The target was a copper-binding protein from Burkholderiales, possibly a single domain of it.

Target sequence: MPTAAAAAAATEPARNSLPWAEAEVRRVDAAAGKISLKHGDIKNLDMPPMTMVFQLRDKALLGNLKAGDRVRFTADKVNGSYTVVDIQPLP

Starting nanobody, numbered sequentially along the chain: EVQLVESGGGLVQTGGSLRLSCTASGSLFKFFLMGWYRQVPGTQYELVAGIFDDGSTDYEDSVKGRFTISRDNAKNTLYLQMNSLKPEDTGMYYCAGDGDDKTGMSWGQGTQVTVSS

Here is the predicted structure of the unmutated complex.
């Protein structure tokens, strides 16, 4: 069986290896920690442009985001859930 | 696990209408977003129409004014009224919803819509 050391040898993909994707925020559910994004390609997930609902890794990532905002974000599939790892407004 | 069952697809002539239905079973009707996605041959999936839990809707530009999404919470059913159909609307239509507590979106098996010229 692979050891914990082998799993730890994989770097934290959320910080260093996840490609940025762009999106428009369609809807925010702050209480549930969910966000609906009309996003472009998400390369690490082989996800084409579409509108999807994501869990947020941390509700604090929402900041002041609201429907209509343009953002860039990183995402990964965490325990079967599509999860926003980082998200920030586009300039 | 929630199950989504689509119906209403078929063959229709240009200018015709179809009404798609999607019934959710297995869990309470508690979707943050439900919608219809389509895949036309040679393209990627696109959200055709979506409806959020507060009743607000989102439509793909090419279907605005022709398609109407609605939801009947008492029946756990999502509808798509498709009017003024065009050959470019041909494709596989999937019902999807964010009702699975563990994994985000649940998807149906799809229903074929074919619009003949």
């Amino acid at each position: 069986m692979p050891t914990a050391a082998a799993a730890a040898a994989a770097t934290e993909p959320a910080r260093n290896s996840l490609p940025w994707a762009e999106a428009e925020v369609r809807r925010v559910d702050a209480a549930a920690g969910k966000i609906s994004l009309k996003h472009g390609d998400i390369k690490n997930l082989d996800m084409p442009p579409m509108t999807m609902v994501f869990q947020l890794r941390d509700k604090a990532l929402l900041g002041n985001l609201k429907a209509g905002d343009r953002v860039r974000f990183t995402a990964d599939k965490v325990n079967g859930s599509y999860t926003v790892v980082d998200i920030q407004p586009l300039p | 696990e929630v199950q989504l069952v689509e119906s209403g697809g078929g063959l229709v002539q240009t200018g015709g209408s179809l009404r798609l239905s999607c019934t959710a079973s297995g869990s309470l009707f508690k979707f943050f977003l439900m919608g219809w996605y389509r895949q036309v041959p040679g393209t990627q999936y696109e959200l055709v129409a979506g409806i959020f839990d507060d009743g607000s809707t989102d439509y793909e530009d090419s279907v605005k004014g022709r398609f109407t999404i609605s939801r009947d919470n008492a029946k756990n059913t999502l509808y798509l009224q498709m009017n003024s159909l065009k050959p470019e609307d041909t494709g596989m239509y999937y019902c999807a919803g964010d009702g699975d507590d563990k994994t985000g979106m649940s998807w149906g098996q799809g229903t074929q819509v074919t619009v003949s010229s």

All structures and binding outcomes described here were computed, and none was measured.

## Candidate 1: F32H

F32H, in the binder's CDR1, left the ranking about level with the starting design. Phe32 had packed against target Arg27, Asp29 and Val53, whereas the smaller, more polar histidine lay against Lys34 and Val53 in a shifted pose. Binder Asp53 and Asp98 lost their salt bridges, but new hydrogen bonds formed elsewhere, and these changes may have cancelled out. The starting sequence remained the working design.

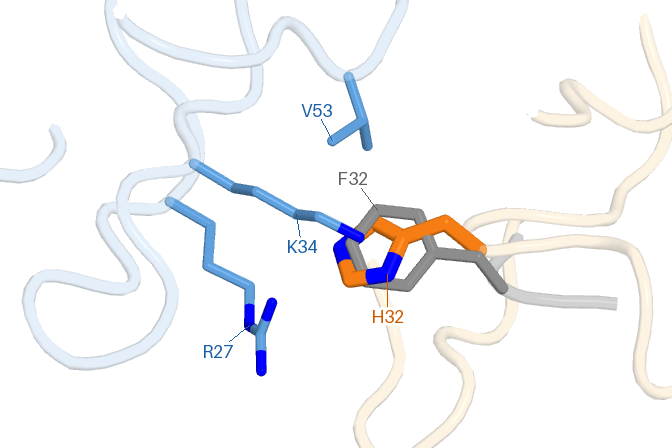
F32H near target Arg27, Lys34 and Val53, with the old binder laid onto the new pose; the old side chain is gray, the new one orange and target residues blue. The close-ups each come from a single predicted structure, whose polar contacts are dashed; the description keeps to bonds found in a majority of the models.

## Candidate 2: L33I

The CDR1 substitution L33I ranked lower and was dropped. Leu33 had rested on target Val53, but the isoleucine variant could not be placed on the target with confidence, so its contacts offered no explanation.

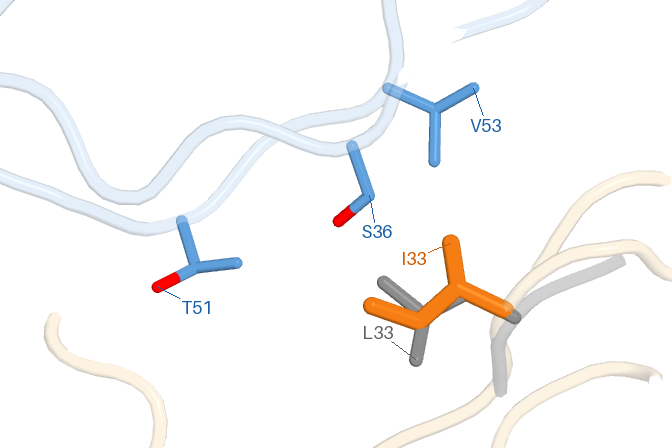
L33I laid onto the earlier design's pose, with target Ser36, Thr51 and Val53.

## Candidate 3: F32Y

F32Y was predicted to strengthen binding and became the working design. Like phenylalanine, tyrosine packed against target Asp29 and Val53, but it also reached Lys34 and hydrogen-bonded to Arg27 and Asp29. A ring with a polar tip probably suited this patch, where charged side chains border a hydrophobic one. Binder Asp98 traded its salt bridge with target Lys34 for a hydrogen bond to the Val53 backbone, and an unfavorable approach between binder Asp53 and target Asp29 disappeared.

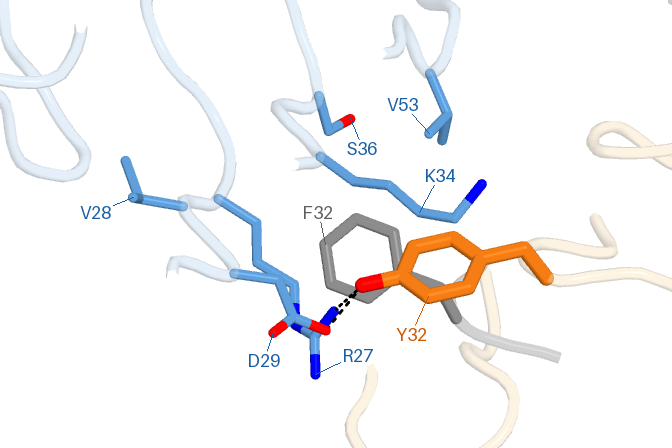
F32Y with target Arg27, Val28, Asp29, Lys34, Ser36 and Val53.

## Candidate 4: D98V

In CDR3, D98V was predicted to be harmless, though no improvement, and was not kept. Asp98 had packed against target Val53 and hydrogen-bonded to its backbone, while valine only grazed that residue. The bond therefore seemed dispensable, perhaps because its benefit was offset by the cost of taking a carboxylate out of water.

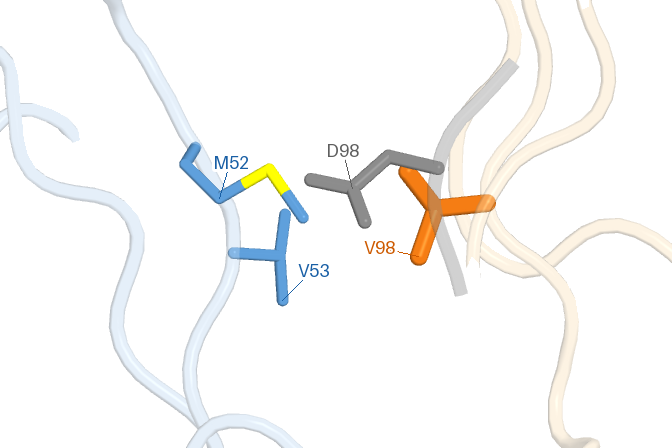
D98V with target Met52 and Val53.

## Candidate 5: D58E

D58E, in CDR2, ranked far lower than the working design and was discarded. Glutamate preserved the salt bridge that Asp58 had made with target Arg26 and added packing against it, but binder Phe52 lost contact with target Ser36. Charge alone was evidently insufficient. The extra methylene may have pushed this part of CDR2 out of position.

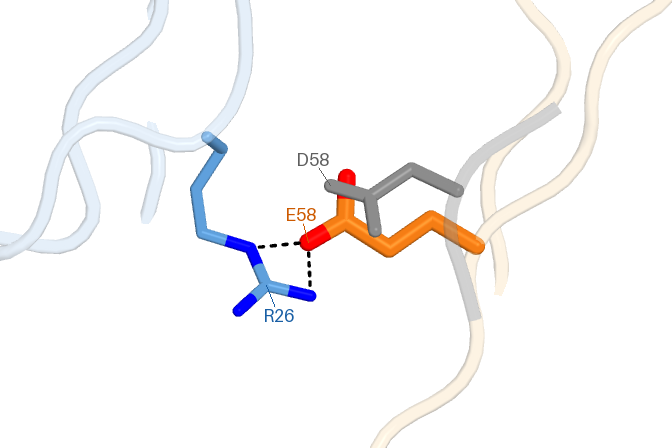
D58E with target Arg26.

## Candidate 6: D58Y

D58Y was predicted to weaken binding greatly, and Asp58 stayed. The substitution put a bulky neutral ring in place of the charged partner of target Arg26. No reliable pose emerged, so the loss of that salt bridge was only a plausible cause.

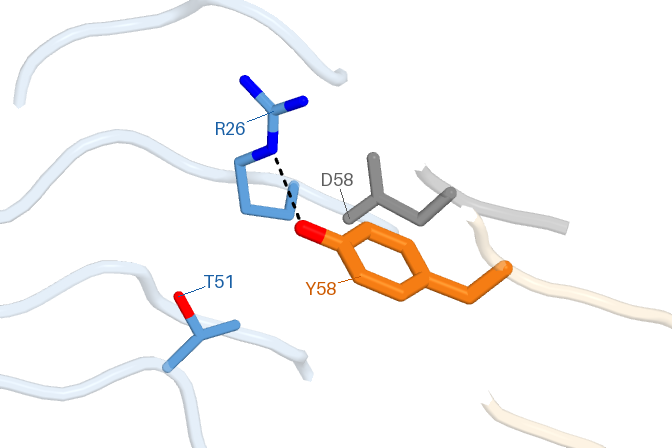
D58Y with target Arg26 and Thr51.

## Candidate 7: D101Y

The CDR3 substitution D101Y made no appreciable difference to the ranking and was not adopted. Asp101 had only brushed target Gly80 and Ser81, and tyrosine found no consistent partner. Although binder Tyr32 stopped packing against target Asp29, the side chain at 101 appeared to matter little in this design.

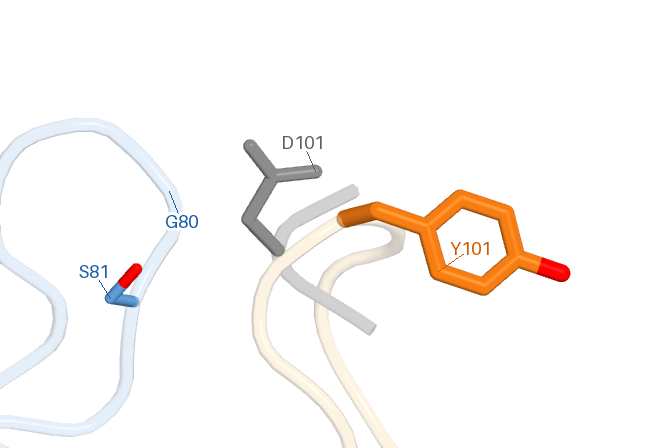
D101Y with target Gly80 and Ser81.

## Candidate 8: Y32Q/D98F

Together, Y32Q/D98F were predicted to be very harmful, and neither was retained. Gln32 touched and hydrogen-bonded to target Lys34 but gave up the tyrosine's contacts with Arg27, Asp29 and Val53. Phe98 packed against target Met50 and Met52, replacing the aspartate's interactions with Val53. New hydrophobic contact apparently did not make up for what both positions had lost, though the cost could not be divided between them.

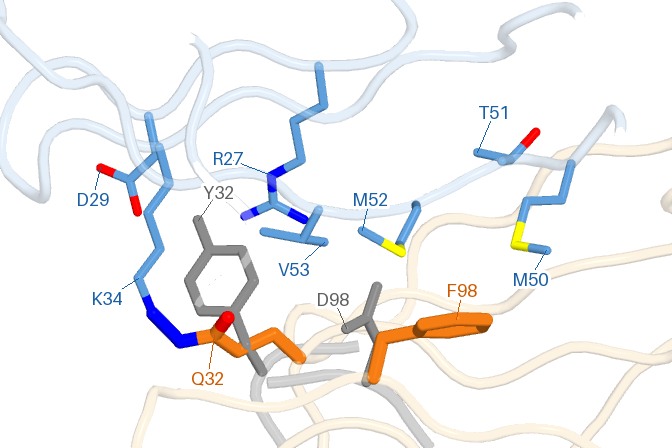
Y32Q/D98F with target Arg27, Asp29, Lys34, Met50, Thr51, Met52 and Val53.

## Candidate 9: S56G/K102S

S56G/K102S, in CDR2 and CDR3 respectively, ranked higher, and both entered the working design. Ser56 had scarcely reached target Arg27, and glycine made no lasting contact. Lys102 had lacked a stable partner, whereas Ser102 hydrogen-bonded to target Lys34, packed against Gln55 and paired backbone to backbone with Tyr82. The backbones of binder Tyr59 and Asp100 also gained bonds to target Arg26 and Lys34, respectively.

A small neutral residue may have let CDR3 settle beside target Lys34, where another lysine would be repelled. Neither substitution was tested alone, however, so the gain belonged to the pair.

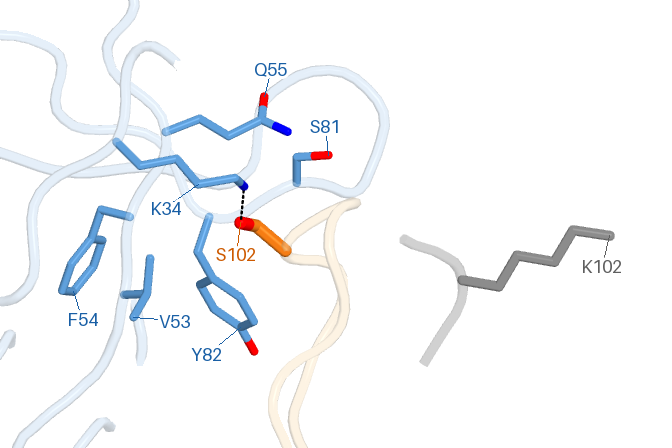
K102S, with the old binder laid onto the new pose, near target Lys34, Val53, Phe54, Gln55, Ser81 and Tyr82.

## Candidate 10: Y32V/Y59V

Predicted binding weakened sharply with Y32V/Y59V, and the pair was rejected. Val32 still touched target Val53 but lacked the reach and hydroxyl with which tyrosine had engaged Asp29 and Lys34. In CDR2, Val59 lost the backbone hydrogen bond to target Arg26, suggesting a local shift of the chain. Either loss could have contributed, and a restored salt bridge between binder Asp53 and target Arg27 did not compensate.

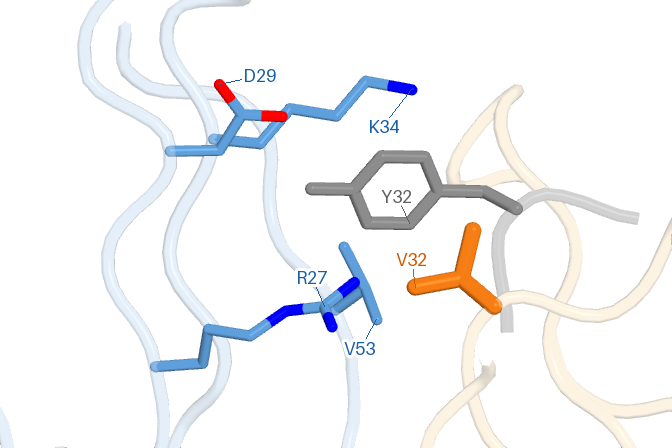
Y32V with target Arg27, Asp29, Lys34 and Val53.

## Candidate 11: L33I

Applied to the updated working design, L33I ranked much lower and was set aside. Isoleucine packed against target Val53 just as leucine had, and the only loss was packing between binder Asp58 and target Arg26. These contacts hardly explained so large a drop. Branching close to the backbone may have fitted poorly at this position.

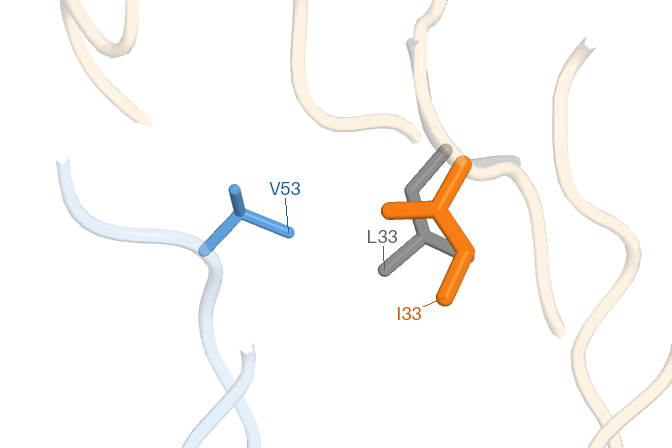
L33I with target Val53.

## Candidate 12: D58Y

D58Y was predicted to be strongly harmful in this background and was not carried forward. Tyrosine packed against target Arg26 and hydrogen-bonded to it, but could not reproduce the aspartate's salt bridge. Binder Tyr59 also lost its backbone bond to that arginine, while framework Tyr45 gained one to target Pro49. A neutral hydrogen bond seemed a poor replacement for a close charge pair.

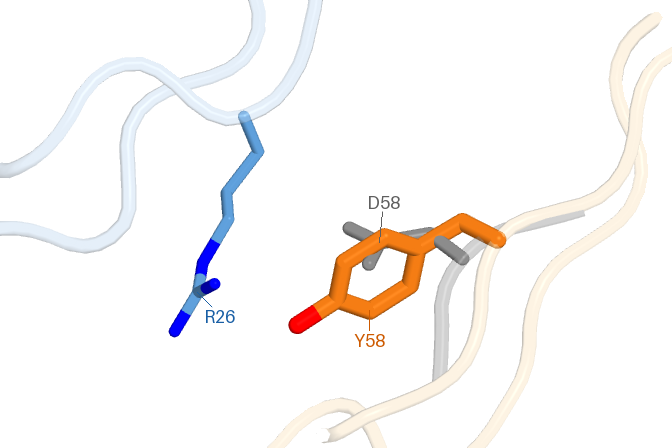
D58Y with target Arg26.

## Candidate 13: D58S

With D58S the design ranked far lower, so the aspartate was again retained. Serine made only marginal contact with target Arg26, forfeiting both packing and salt bridge, and binder Phe52 came away from target Ser36. Taken with the glutamate and tyrosine variants, this suggested that position 58 needed both a negative charge and a short reach.

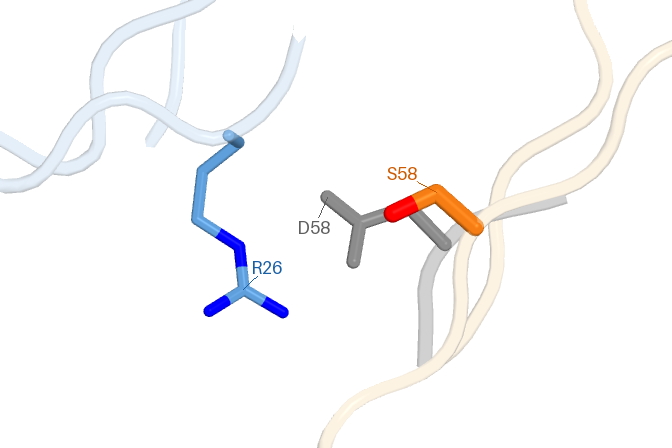
D58S with target Arg26.

## Candidate 14: F52Y

F52Y, in CDR2, was predicted to be helpful and joined the working design. Phe52 had packed against target Arg27 and Ser36. Tyrosine kept the ring against Arg27 and turned the Ser36 contact into a hydrogen bond, the likely source of the gain. As at position 32, an added hydroxyl found a polar partner while the ring stayed in use. Elsewhere, binder Asp98 regained packing on target Val53, and binder Asp58 lost its packing on target Arg26 but kept the salt bridge.

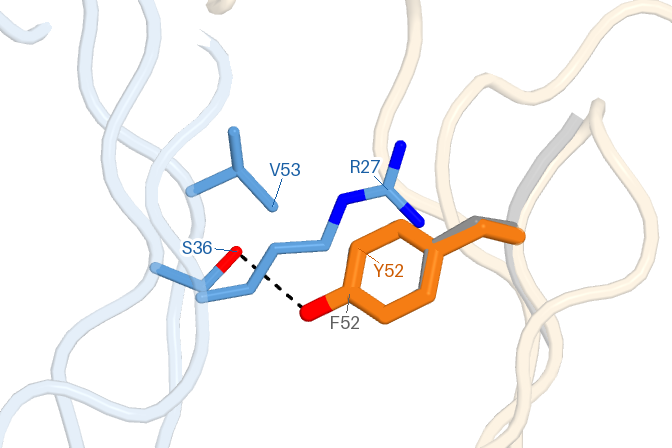
F52Y with target Arg27, Ser36 and Val53.

## Candidate 15: L33F/G104I

L33F/G104I ranked about the same as the working design, which was left unchanged. Phe33 took over the leucine's packing on target Val53. In CDR3, Gly104 had barely reached target Tyr82, whereas isoleucine packed against Lys77, Gly80 and Tyr82. Meanwhile, binder Asp100 and Ser102 lost their hydrogen bonds to target Lys34, and binder Asp101 lost its backbone bond to target Gln55. The added packing may have balanced these polar losses.

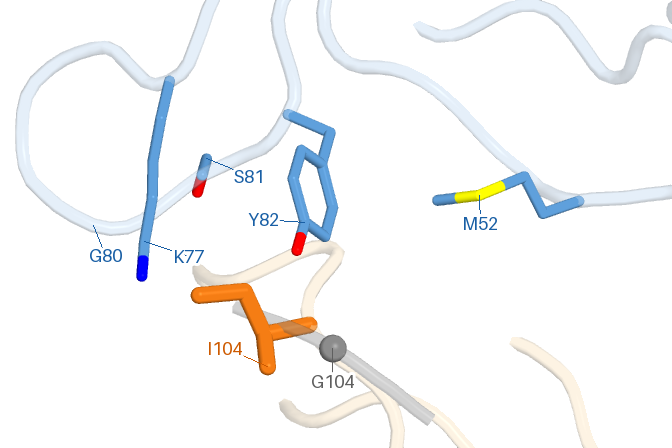
G104I with target Met52, Lys77, Gly80, Ser81 and Tyr82.

## Candidate 16: G104I

On its own, G104I was predicted to weaken binding and was not kept. Isoleucine contacted target Lys77 and Gly80, and neighboring binder Thr103 gained contacts with target Val53, Phe54 and Tyr82. However, binder Ser102 lost its hold on target Lys34 and Gln55, and binder Asp101 its backbone bond to Gln55. Glycine's flexibility probably allowed the loop shape that supported those interactions. Comparison with the previous candidate suggested that L33F had offset the penalty, although it was never tested alone.

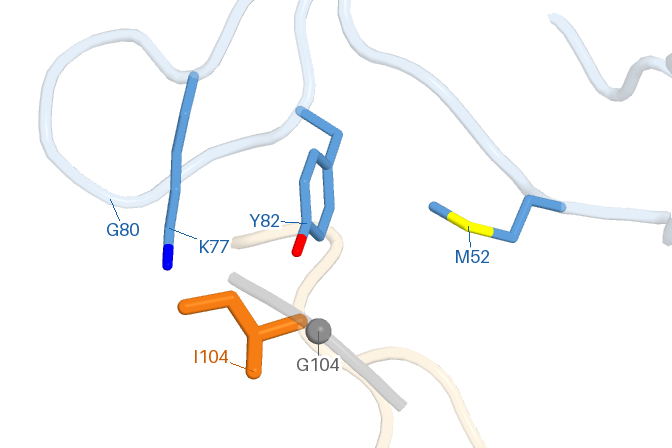
G104I with target Met52, Lys77, Gly80 and Tyr82.

## Candidate 17: Y32A

Y32A ranked lower, and the tyrosine remained. Alanine still touched target Val53, but the hydrogen bond to Asp29 and the packing against Asp29 and Lys34 were gone. Binder Ser102 also lost its bond to target Lys34, hinting that the ring had helped position that lysine for CDR3. This single substitution supported a contribution from Tyr32 that the earlier pairs could not isolate.

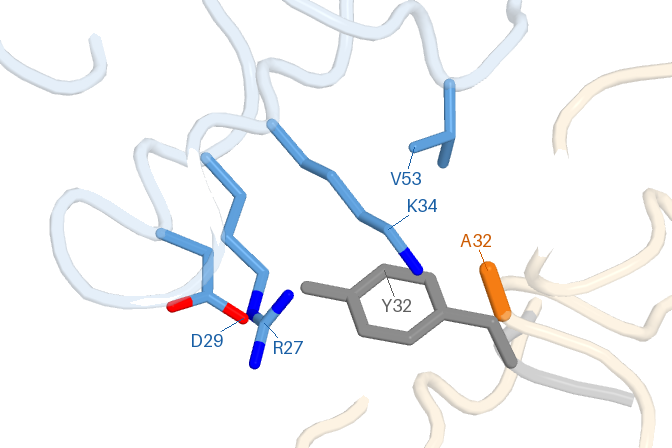
Y32A with target Arg27, Asp29, Lys34 and Val53.

## Candidate 18: D98Y

D98Y was predicted to be harmful and was dropped. Tyrosine matched the aspartate's packing and hydrogen bond with target Val53 and added contact with Met52, but binder Asp101 lost its backbone bond to target Gln55. Since the smaller valine had been tolerated at position 98 in an earlier design, the ring's bulk may have disturbed CDR3.

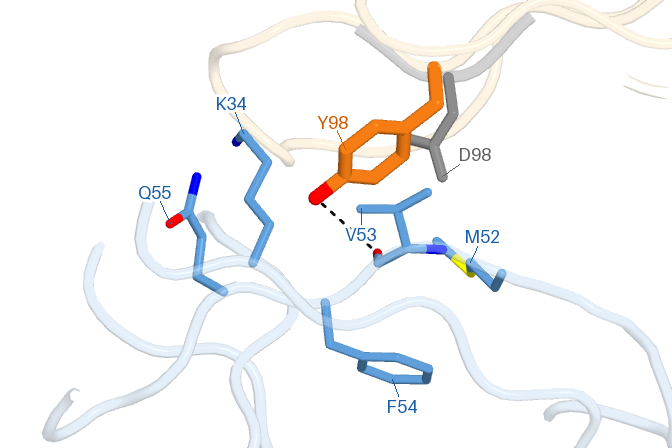
D98Y with target Lys34, Met52, Val53, Phe54 and Gln55.

## Final design

The best design was candidate 14, which carried F32Y/F52Y/S56G/K102S. It ranked far higher than the starting nanobody, and its interface was predicted with confidence.

Final sequence: EVQLVESGGGLVQTGGSLRLSCTASGSLFKFYLMGWYRQVPGTQYELVAGIYDDGGTDYEDSVKGRFTISRDNAKNTLYLQMNSLKPEDTGMYYCAGDGDDSTGMSWGQGTQVTVSS

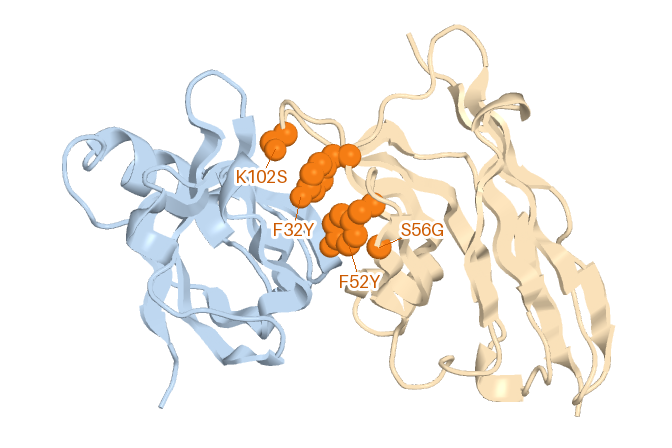
The whole final complex, with the target pale blue, the binder pale orange and the side chains that differ from the start shown as orange spheres.

## What the predictions favored

The predictions favored tyrosine at binder positions 32 and 52, where a ring could pack on the target's strands while a hydroxyl reached a polar partner. Tyr32 covered target Lys34 and Val53 and bonded to Asp29, and Tyr52 lay against target Arg27 and bonded to Ser36. Binder position 58 needed aspartate opposite target Arg26, and binder Asp54 made a further salt bridge with target Arg27, though it was never varied. Binder Leu33 supplied hydrophobic contact with target Val53, while framework Tyr37, Gln44, Tyr45 and Leu47, also unvaried, met target Pro49 and Thr51.

In CDR3, the predictions favored small residues that let the loop hydrogen-bond to target Lys34, Gln55, Ser81 and Tyr82. These were serine at 102, adopted together with Gly56 in CDR2, glycine at 104 and a compact side chain at 98.

They disfavored longer or uncharged replacements for Asp58, loss of the ring at 32, isoleucine at 33, an aromatic ring at 98, and isoleucine at 104 on its own. Extra packing brought no predicted gain when it came at the expense of CDR3's hydrogen bonds.